The target was a DEAD/DEAH box helicase from Enterobacteriaceae.

Target sequence: MNQRRKVITYVDAICGSGKSTTLQHYIKSSLLTNSEAIPPRFLLVMPTHELCGQVREELEQRRRVKSYHVDTETEAVNLLISTLEYDFQHSVIICTHQCFIHYCYRAALETELQNLLRNFSIFVDE

Starting nanobody, numbered sequentially rather than by an antibody scheme: QVQLVESGGGLVQAGGSLRLSCAASGITLNDATTGWYRQAPGKERELVAGIRAGSTKTYYADSVKGRFTISRDNAKNTVYLQMNSLKPEDTAVYYCAARLPSDPNRVYWGQGTQVTVSS

Predicted complex (target, then binder):
Amino acid sequence: MNQRRKVITYVDAICGSGKSTTLQHYIKSSLLTNSEAIPPRFLLVMPTHELCGQVREELEQRRRVKSYHVDTETEAVNLLISTLEYDFQHSVIICTHQCFIHYCYRAALETELQNLLRNFSIFVDE
Amino acid sequence: QVQLVESGGGLVQAGGSLRLSCAASGITLNDATTGWYRQAPGKERELVAGIRAGSTKTYYADSVKGRFTISRDNAKNTVYLQMNSLKPEDTAVYYCAARLPSDPNRVYWGQGTQVTVSS
Repeated sequence: MNQRRKVITYVDAICGSGKSTTLQHYIKSSLLTNSEAIPPRFLLVMPTHELCGQVREELEQRRRVKSYHVDTETEAVNLLISTLEYDFQHSVIICTHQCFIHYCYRAALETELQNLLRNFSIFVDE
Repeated sequence: QVQLVESGGGLVQAGGSLRLSCAASGITLNDATTGWYRQAPGKERELVAGIRAGSTKTYYADSVKGRFTISRDNAKNTVYLQMNSLKPEDTAVYYCAARLPSDPNRVYWGQGTQVTVSS
């Protein structure tokens, strides 16, 4: 088995700093340099829904990166699960810390959910 | 070489039914997570239904729950989408796509099949 394990990377972002812009640039560059290889997929974990929406909008509008914000009032963890499993078309999936923490609780009980995370480069913005 | 071929699209009246097929070669669909997607003119492609590799666990978008059923026939290496109670809003090009857990960043897409639902 190829051992290319995805590493969860913490990003310490402070209030609209250039760190979010740097991360977005990194994502865009990674997608461009992998045109012939298996393109990377990204899971961005943000502290608030508002920041999730801002990052999604900037990725779509400014950088032309297809992204999806897991945004629902109920059953957010179920939507995240189905998105990670079945959304083959967005390069970036975005969710809140709370949604991701609930995913991790479910993943402790189900190996398939653990395996899904291996498909993504995961960035947690504090 | 992996190939996914959709079939079963066509013109149907509202309230009617169609069954789409996604026949695969070069890949075993029981080892793959397979999804059906659709794209209406001027809209982004959206996930409609999915079936998990090696499992009967399925997913449906809210807009099609209760009307559409995804299934896999391992003997024929084919995934189906049974579409009942069709509405004009279901008009779109339907695509199947598959991903192997062992090669998670590679997605194989079919060419698409047109479904048109007239009122």

All structures here were modeled, and every effect on binding is a computed estimate that no experiment has tested.

The first trial made the substitution G50V in the nanobody's CDR2, where Gly50 only grazed the target's Tyr86. The variant underperformed the starting design in silico by a wide margin. It could not be placed reliably on the target, so there were no new contacts to read. Possibly the branched valine intruded on space that the tyrosine ring needed.

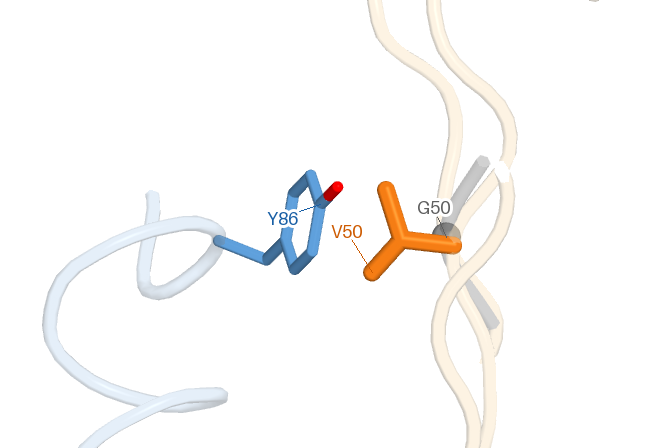
G50V beside target Tyr86, with the old side chain in gray, the new one in orange and target residues in blue. These views use one predicted model apiece and draw its polar contacts as dashes; the text follows the consensus of the predictions, so the two can differ.

The second trial, G50I, put isoleucine in place of the same glycine at the edge of target Tyr86. It came out far behind in the prediction, again without a dependable binding mode. Hydrophobic side chains often pack well against aromatic rings, but the two results suggested that this spot had no room for one.

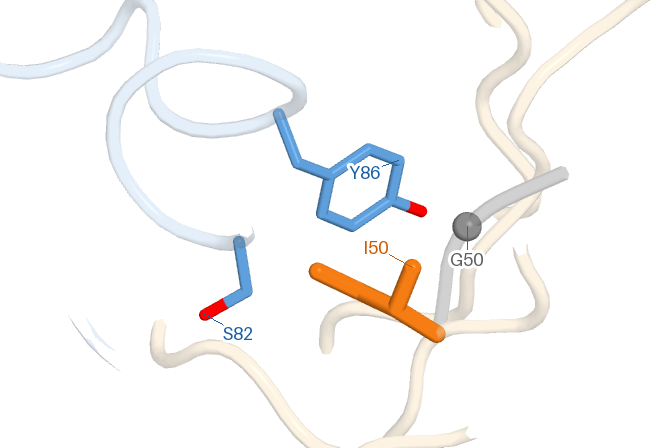
G50I with target Ser82 and Tyr86.

Next came V107F in CDR3, where Val107 rested against the target's Phe88. The predicted effect was positive, and this design became the incumbent. Phe107 kept the Phe88 contact and also reached target Arg41, as did the nanobody's Asn105. The larger ring probably spanned a gap that valine could not, offering a flat face suited to both an aromatic neighbor and an arginine.

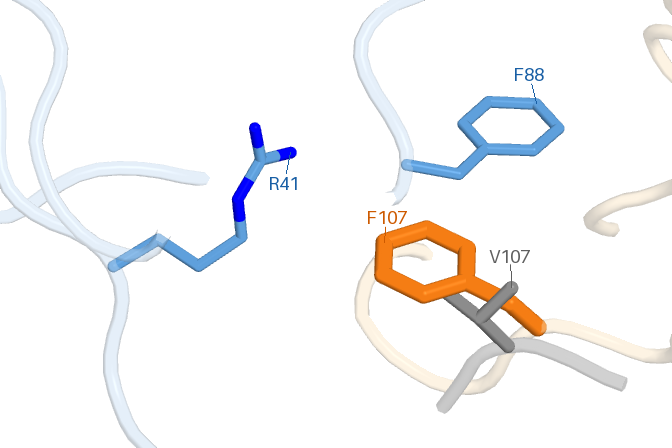
V107F with target Arg41 and Phe88.

The fourth trial combined R52P, P104V and F107W. Arg52 in CDR2 lay against target Glu85 and Glu112, formed salt bridges with Glu85 and Glu110, and hydrogen-bonded through its backbone to Tyr86. In CDR3, Pro104 touched target Asn119, while Phe107 met Arg41 and Phe88. This combination underperformed the incumbent in silico. The nanobody shifted, leaving Pro52 just brushing Glu85 and Tyr86; Val104 retained Asn119, and Trp107 traded Arg41 for Tyr86. Its Thr33 gained Glu85 and its Arg45 gained Phe88, but Ala97 and Arg99 came off that ring. Losing the salt bridges was a plausible cost, though it could not be separated from the other changes.

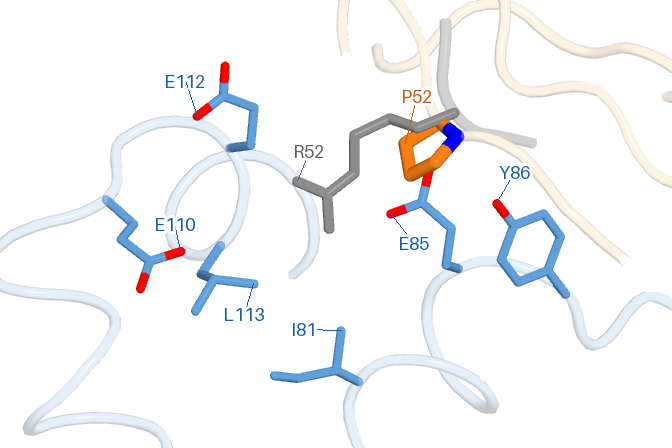
R52P among target residues including Glu85, Tyr86, Glu110 and Glu112.

T33I, I51Y and A97V then changed one residue in each CDR. Thr33 packed against target Tyr86, Ile51 made only glancing contact with it, and Ala97 sat against Phe88. The predicted effect was strongly negative. Ile33 reached both rings, Tyr51 stayed marginal and Val97 kept Phe88. The nanobody's Tyr37 added contacts with target Gln89 and the Phe88 backbone, and Arg52 switched a salt bridge from Glu110 to Glu112. These contacts did not explain so large a drop.

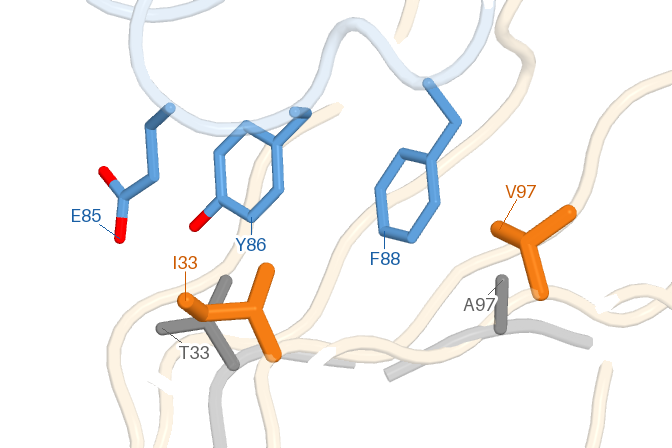
T33I and A97V with target Glu85, Tyr86 and Phe88.

The sixth trial was G35P, at a CDR1 glycine with no consistent target contact. It came out ahead in the prediction, so Pro35 joined Phe107 in the incumbent. The proline packed against both Tyr86 and Phe88 of the target, while the framework's Tyr37 gained a hydrogen bond to the Phe88 backbone and a contact with Gln89. The compact ring likely filled a hollow between the aromatics, and it may also have stiffened the local backbone.

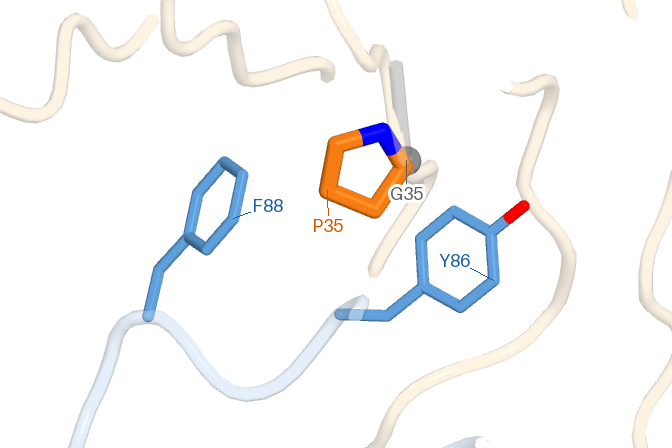
G35P with target Tyr86 and Phe88.

R52Y, R106N and F107P were tried together next. In the incumbent, Arg52 lay against target Glu85 and Glu112 and made a salt bridge with the former, Arg106 in CDR3 touched Ile38, and Phe107 covered Arg41 and Phe88. The variant fell far behind in the prediction, and no trustworthy complex emerged. Removing a charge partner for the acidic patch along with the aromatic ring at 107 may have been too much, but no single substitution could be blamed.

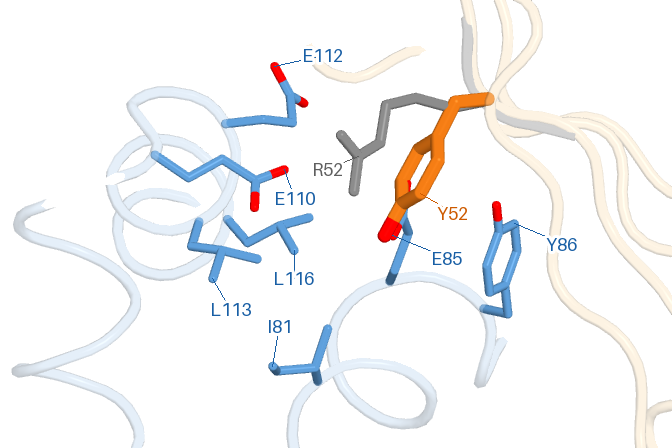
R52Y, superimposed on the earlier design's pose, with target residues including Glu85, Tyr86, Glu110 and Glu112.

In the eighth trial, N30R replaced a CDR1 asparagine that had no lasting contact with the target. The predicted effect was about neutral, and the incumbent stayed. Arg30 found no steady partner either, so the added charge presumably lay too far from the interface to matter.

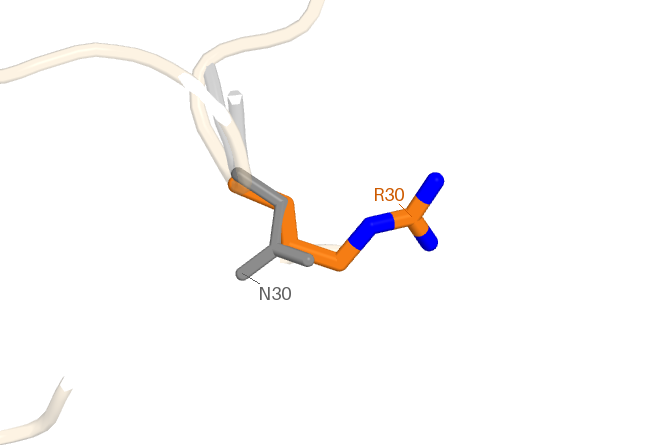
N30R, with no target residue near enough to draw.

The ninth trial made A98F, R99D and F107V in CDR3. Ala98 skimmed target Phe88, Arg99 packed against that ring and hydrogen-bonded to the Glu85 backbone, and Phe107 engaged Arg41 and Phe88. In silico, the variant underperformed severely. Its position on the target was uncertain. Aspartate cannot donate arginine's hydrogen bond and might have been repelled near Glu85, although extra bulk at 98 or the smaller residue at 107 could equally have contributed.

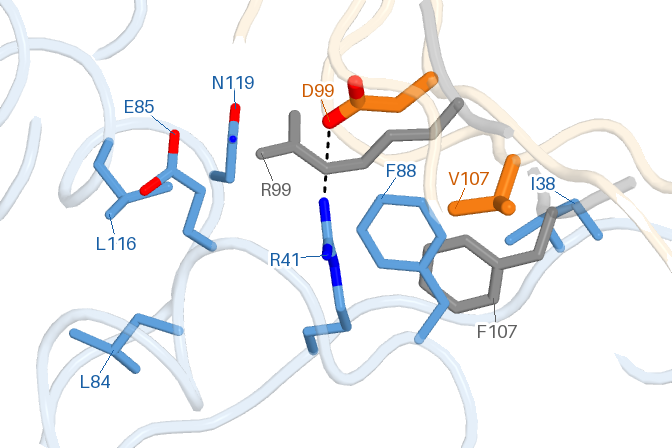
R99D and F107V with target residues including Arg41, Glu85 and Phe88.

G54N followed, at a CDR2 glycine that did not regularly meet the target. It came out roughly level with the incumbent in the prediction and was not kept. Asn54 also stayed clear of the interface, suggesting that the loop tolerated this side chain but had no use for it.

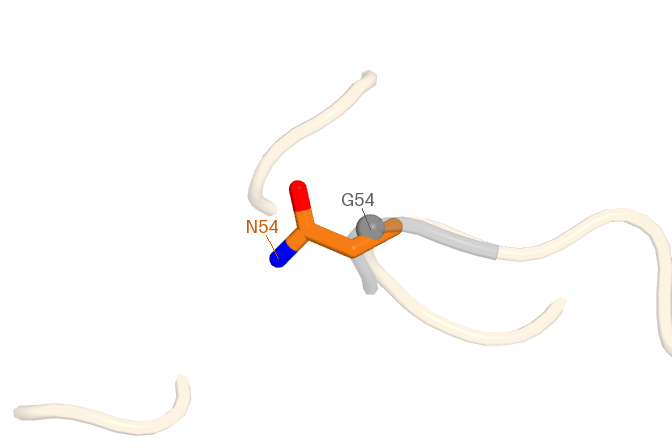
G54N, with no target residue within drawing range.

The eleventh trial, N105D, altered a CDR3 asparagine that leaned on target Arg41 and hydrogen-bonded to the backbone of Asn119. The predicted effect was negative. Asp105 lost both interactions and touched target Ile38 instead, while the nanobody's Arg99 ended up near the similarly charged Arg41. An acid beside an arginine might look attractive, but no salt bridge appeared. The amide probably mattered because it can donate a hydrogen bond to a backbone carbonyl, which a carboxylate cannot.

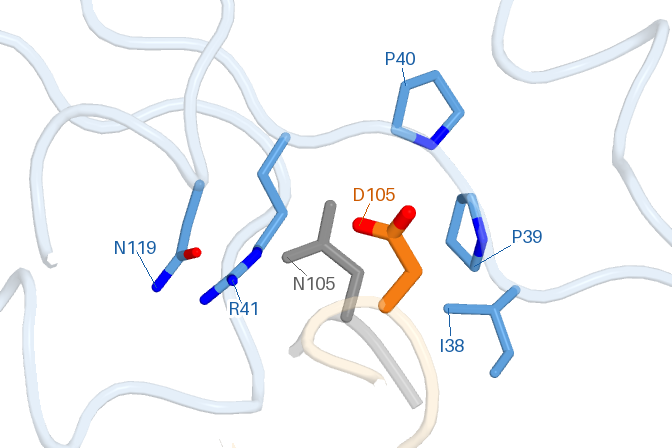
N105D with target Ile38, Pro39, Pro40, Arg41 and Asn119.

P35G, N105P and F107G came as a set. Pro35 had been nestled against target Tyr86 and Phe88, Asn105 against Arg41 and the Asn119 backbone, and Phe107 against Arg41 and Phe88. The prediction put this design far behind the incumbent. Gly35 scarcely reached Phe88, Pro105 settled on target Ile38, and Gly107 only brushed that isoleucine. Pro104 lost Asn119, and Arg99 again approached Arg41. A new salt bridge from Arg52 to target Glu112 apparently could not offset the combined loss of packing.

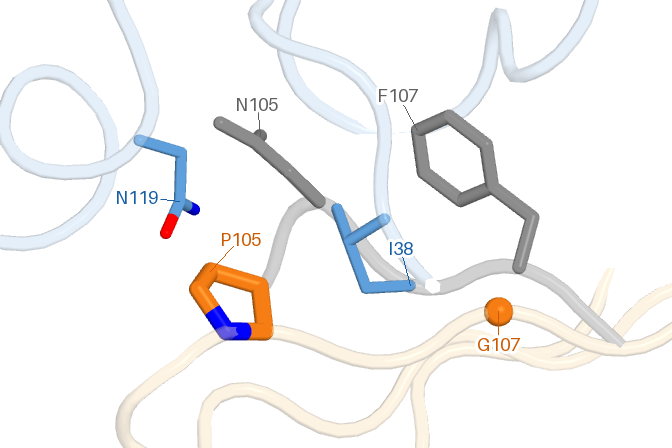
N105P and F107G with target Ile38 and Asn119, the old binder superimposed on the new pose.

The thirteenth trial joined G50L, Y59T and N105Y. Gly50 bordered target Tyr86, Tyr59 in CDR2 packed against Ser82 and Tyr86, and Asn105 held Arg41 and the Asn119 backbone. The variant heavily underperformed in silico and yielded no convincing bound arrangement. Leucine at 50 fitted the crowding suspected for valine and isoleucine, but the other substitutions also replaced contacting residues, so the cause remained open.

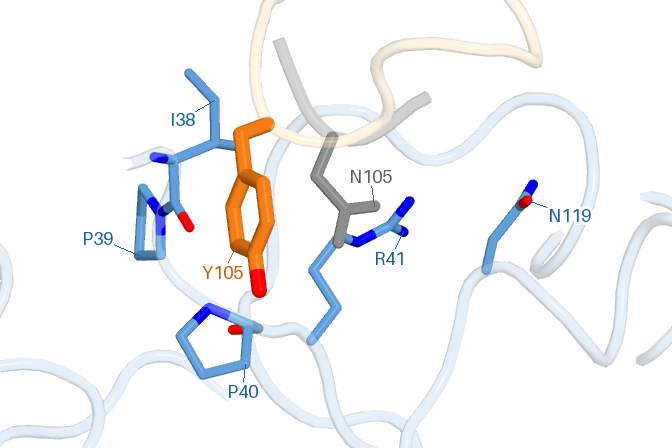
N105Y, overlaid on the earlier design's pose, with target residues including Ile38, Arg41 and Asn119.

P35M exchanged the proline lying against target Tyr86 and Phe88 for methionine. Here the predicted effect was large and negative. The nanobody no longer had a well-defined placement. Since glycine had also done less well than proline, the site seemed to favor a particular size and shape, with the long, flexible methionine perhaps overfilling it.

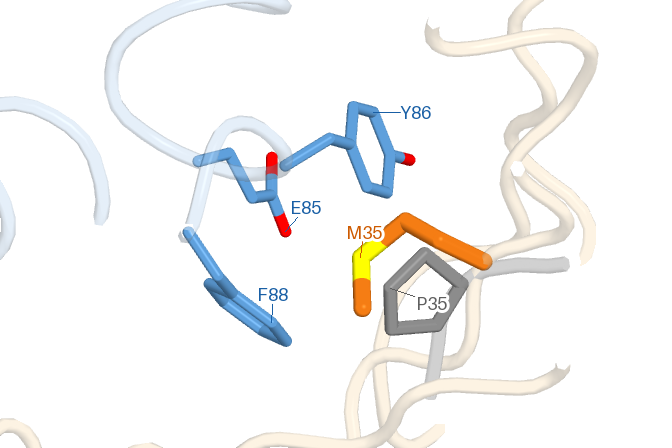
P35M with target Glu85, Tyr86 and Phe88.

The fifteenth trial made F107V alone, restoring the original residue where phenylalanine contacted target Arg41 and Phe88. It came out a long way behind in the prediction. Val107 kept only Phe88, the nanobody's Asn105 lost its hold on Arg41 and Asn119, and Arg99 sat close to the positive charge of Arg41. This isolated the value of Phe107 and suggested that the ring also helped position the surrounding loop.

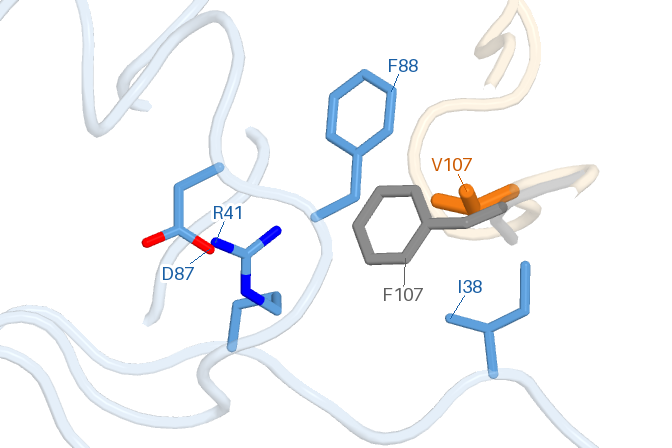
F107V with target Ile38, Arg41, Asp87 and Phe88.

The sixteenth trial combined N30R in CDR1 with P101N and D103E in CDR3. Neither Asn30 nor Pro101 had a stable target contact, and Asp103 only grazed target Ile38. The variant outperformed the incumbent in silico and replaced it. Arg30 and Asn101 remained unengaged, and Glu103 still just brushed Ile38, so the contacts offered no explanation. N30R alone had been neutral, which hinted at the CDR3 changes or a joint effect without singling out a substitution.

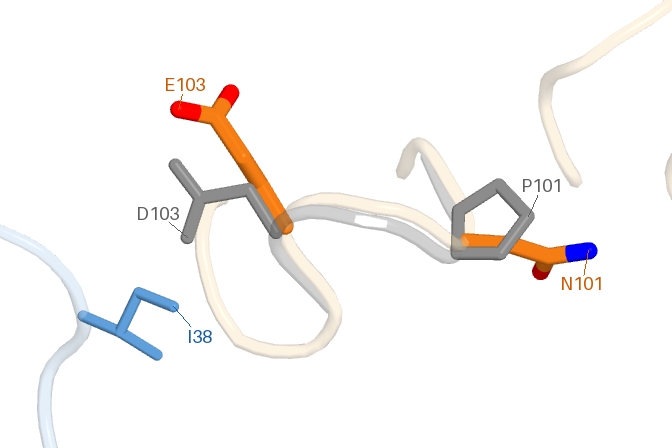
D103E and P101N with target Ile38.

That design was the best overall. It carried N30R, G35P, P101N, D103E and V107F, had a confidently modeled interface, and came out far ahead of the starting nanobody in the prediction.

Final sequence: QVQLVESGGGLVQAGGSLRLSCAASGITLRDATTPWYRQAPGKERELVAGIRAGSTKTYYADSVKGRFTISRDNAKNTVYLQMNSLKPEDTAVYYCAARLNSEPNRFYWGQGTQVTVSS

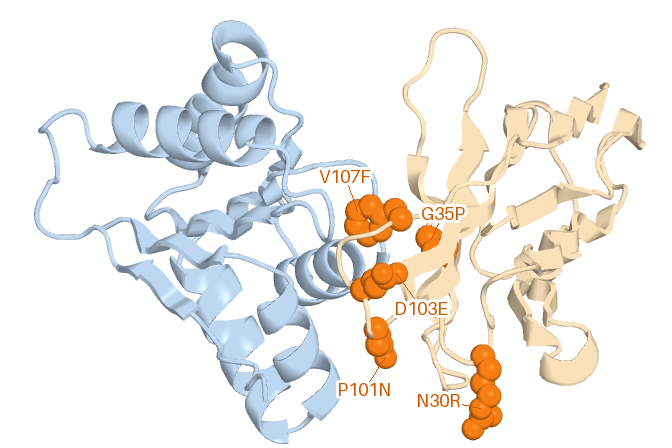
The whole final complex, with the target in pale blue, the nanobody in pale orange and the side chains that differ from the start as orange spheres.

Taken together, the predictions favored a binder that closely surrounded the target's Tyr86 and Phe88. The nanobody's Thr33, Leu47 and Tyr59 lined Tyr86, its Ala97, Arg99 and Trp109 lined Phe88, and its Tyr37 and Arg45 hydrogen-bonded along that stretch as far as Gln89, although none of these was varied alone. The clearest preferences were for a compact proline at 35 touching both rings, a phenylalanine at 107 linking Phe88 to Arg41, and a neutral amide at 105 meeting Arg41 and the Asn119 backbone. Arginine at 52 suited the target's acidic Glu85, Glu110 and Glu112, though it was only replaced in combinations. What the predictions argued against was bulk in place of Gly50, a long side chain at 35, an acid at 105 and a small residue at 107.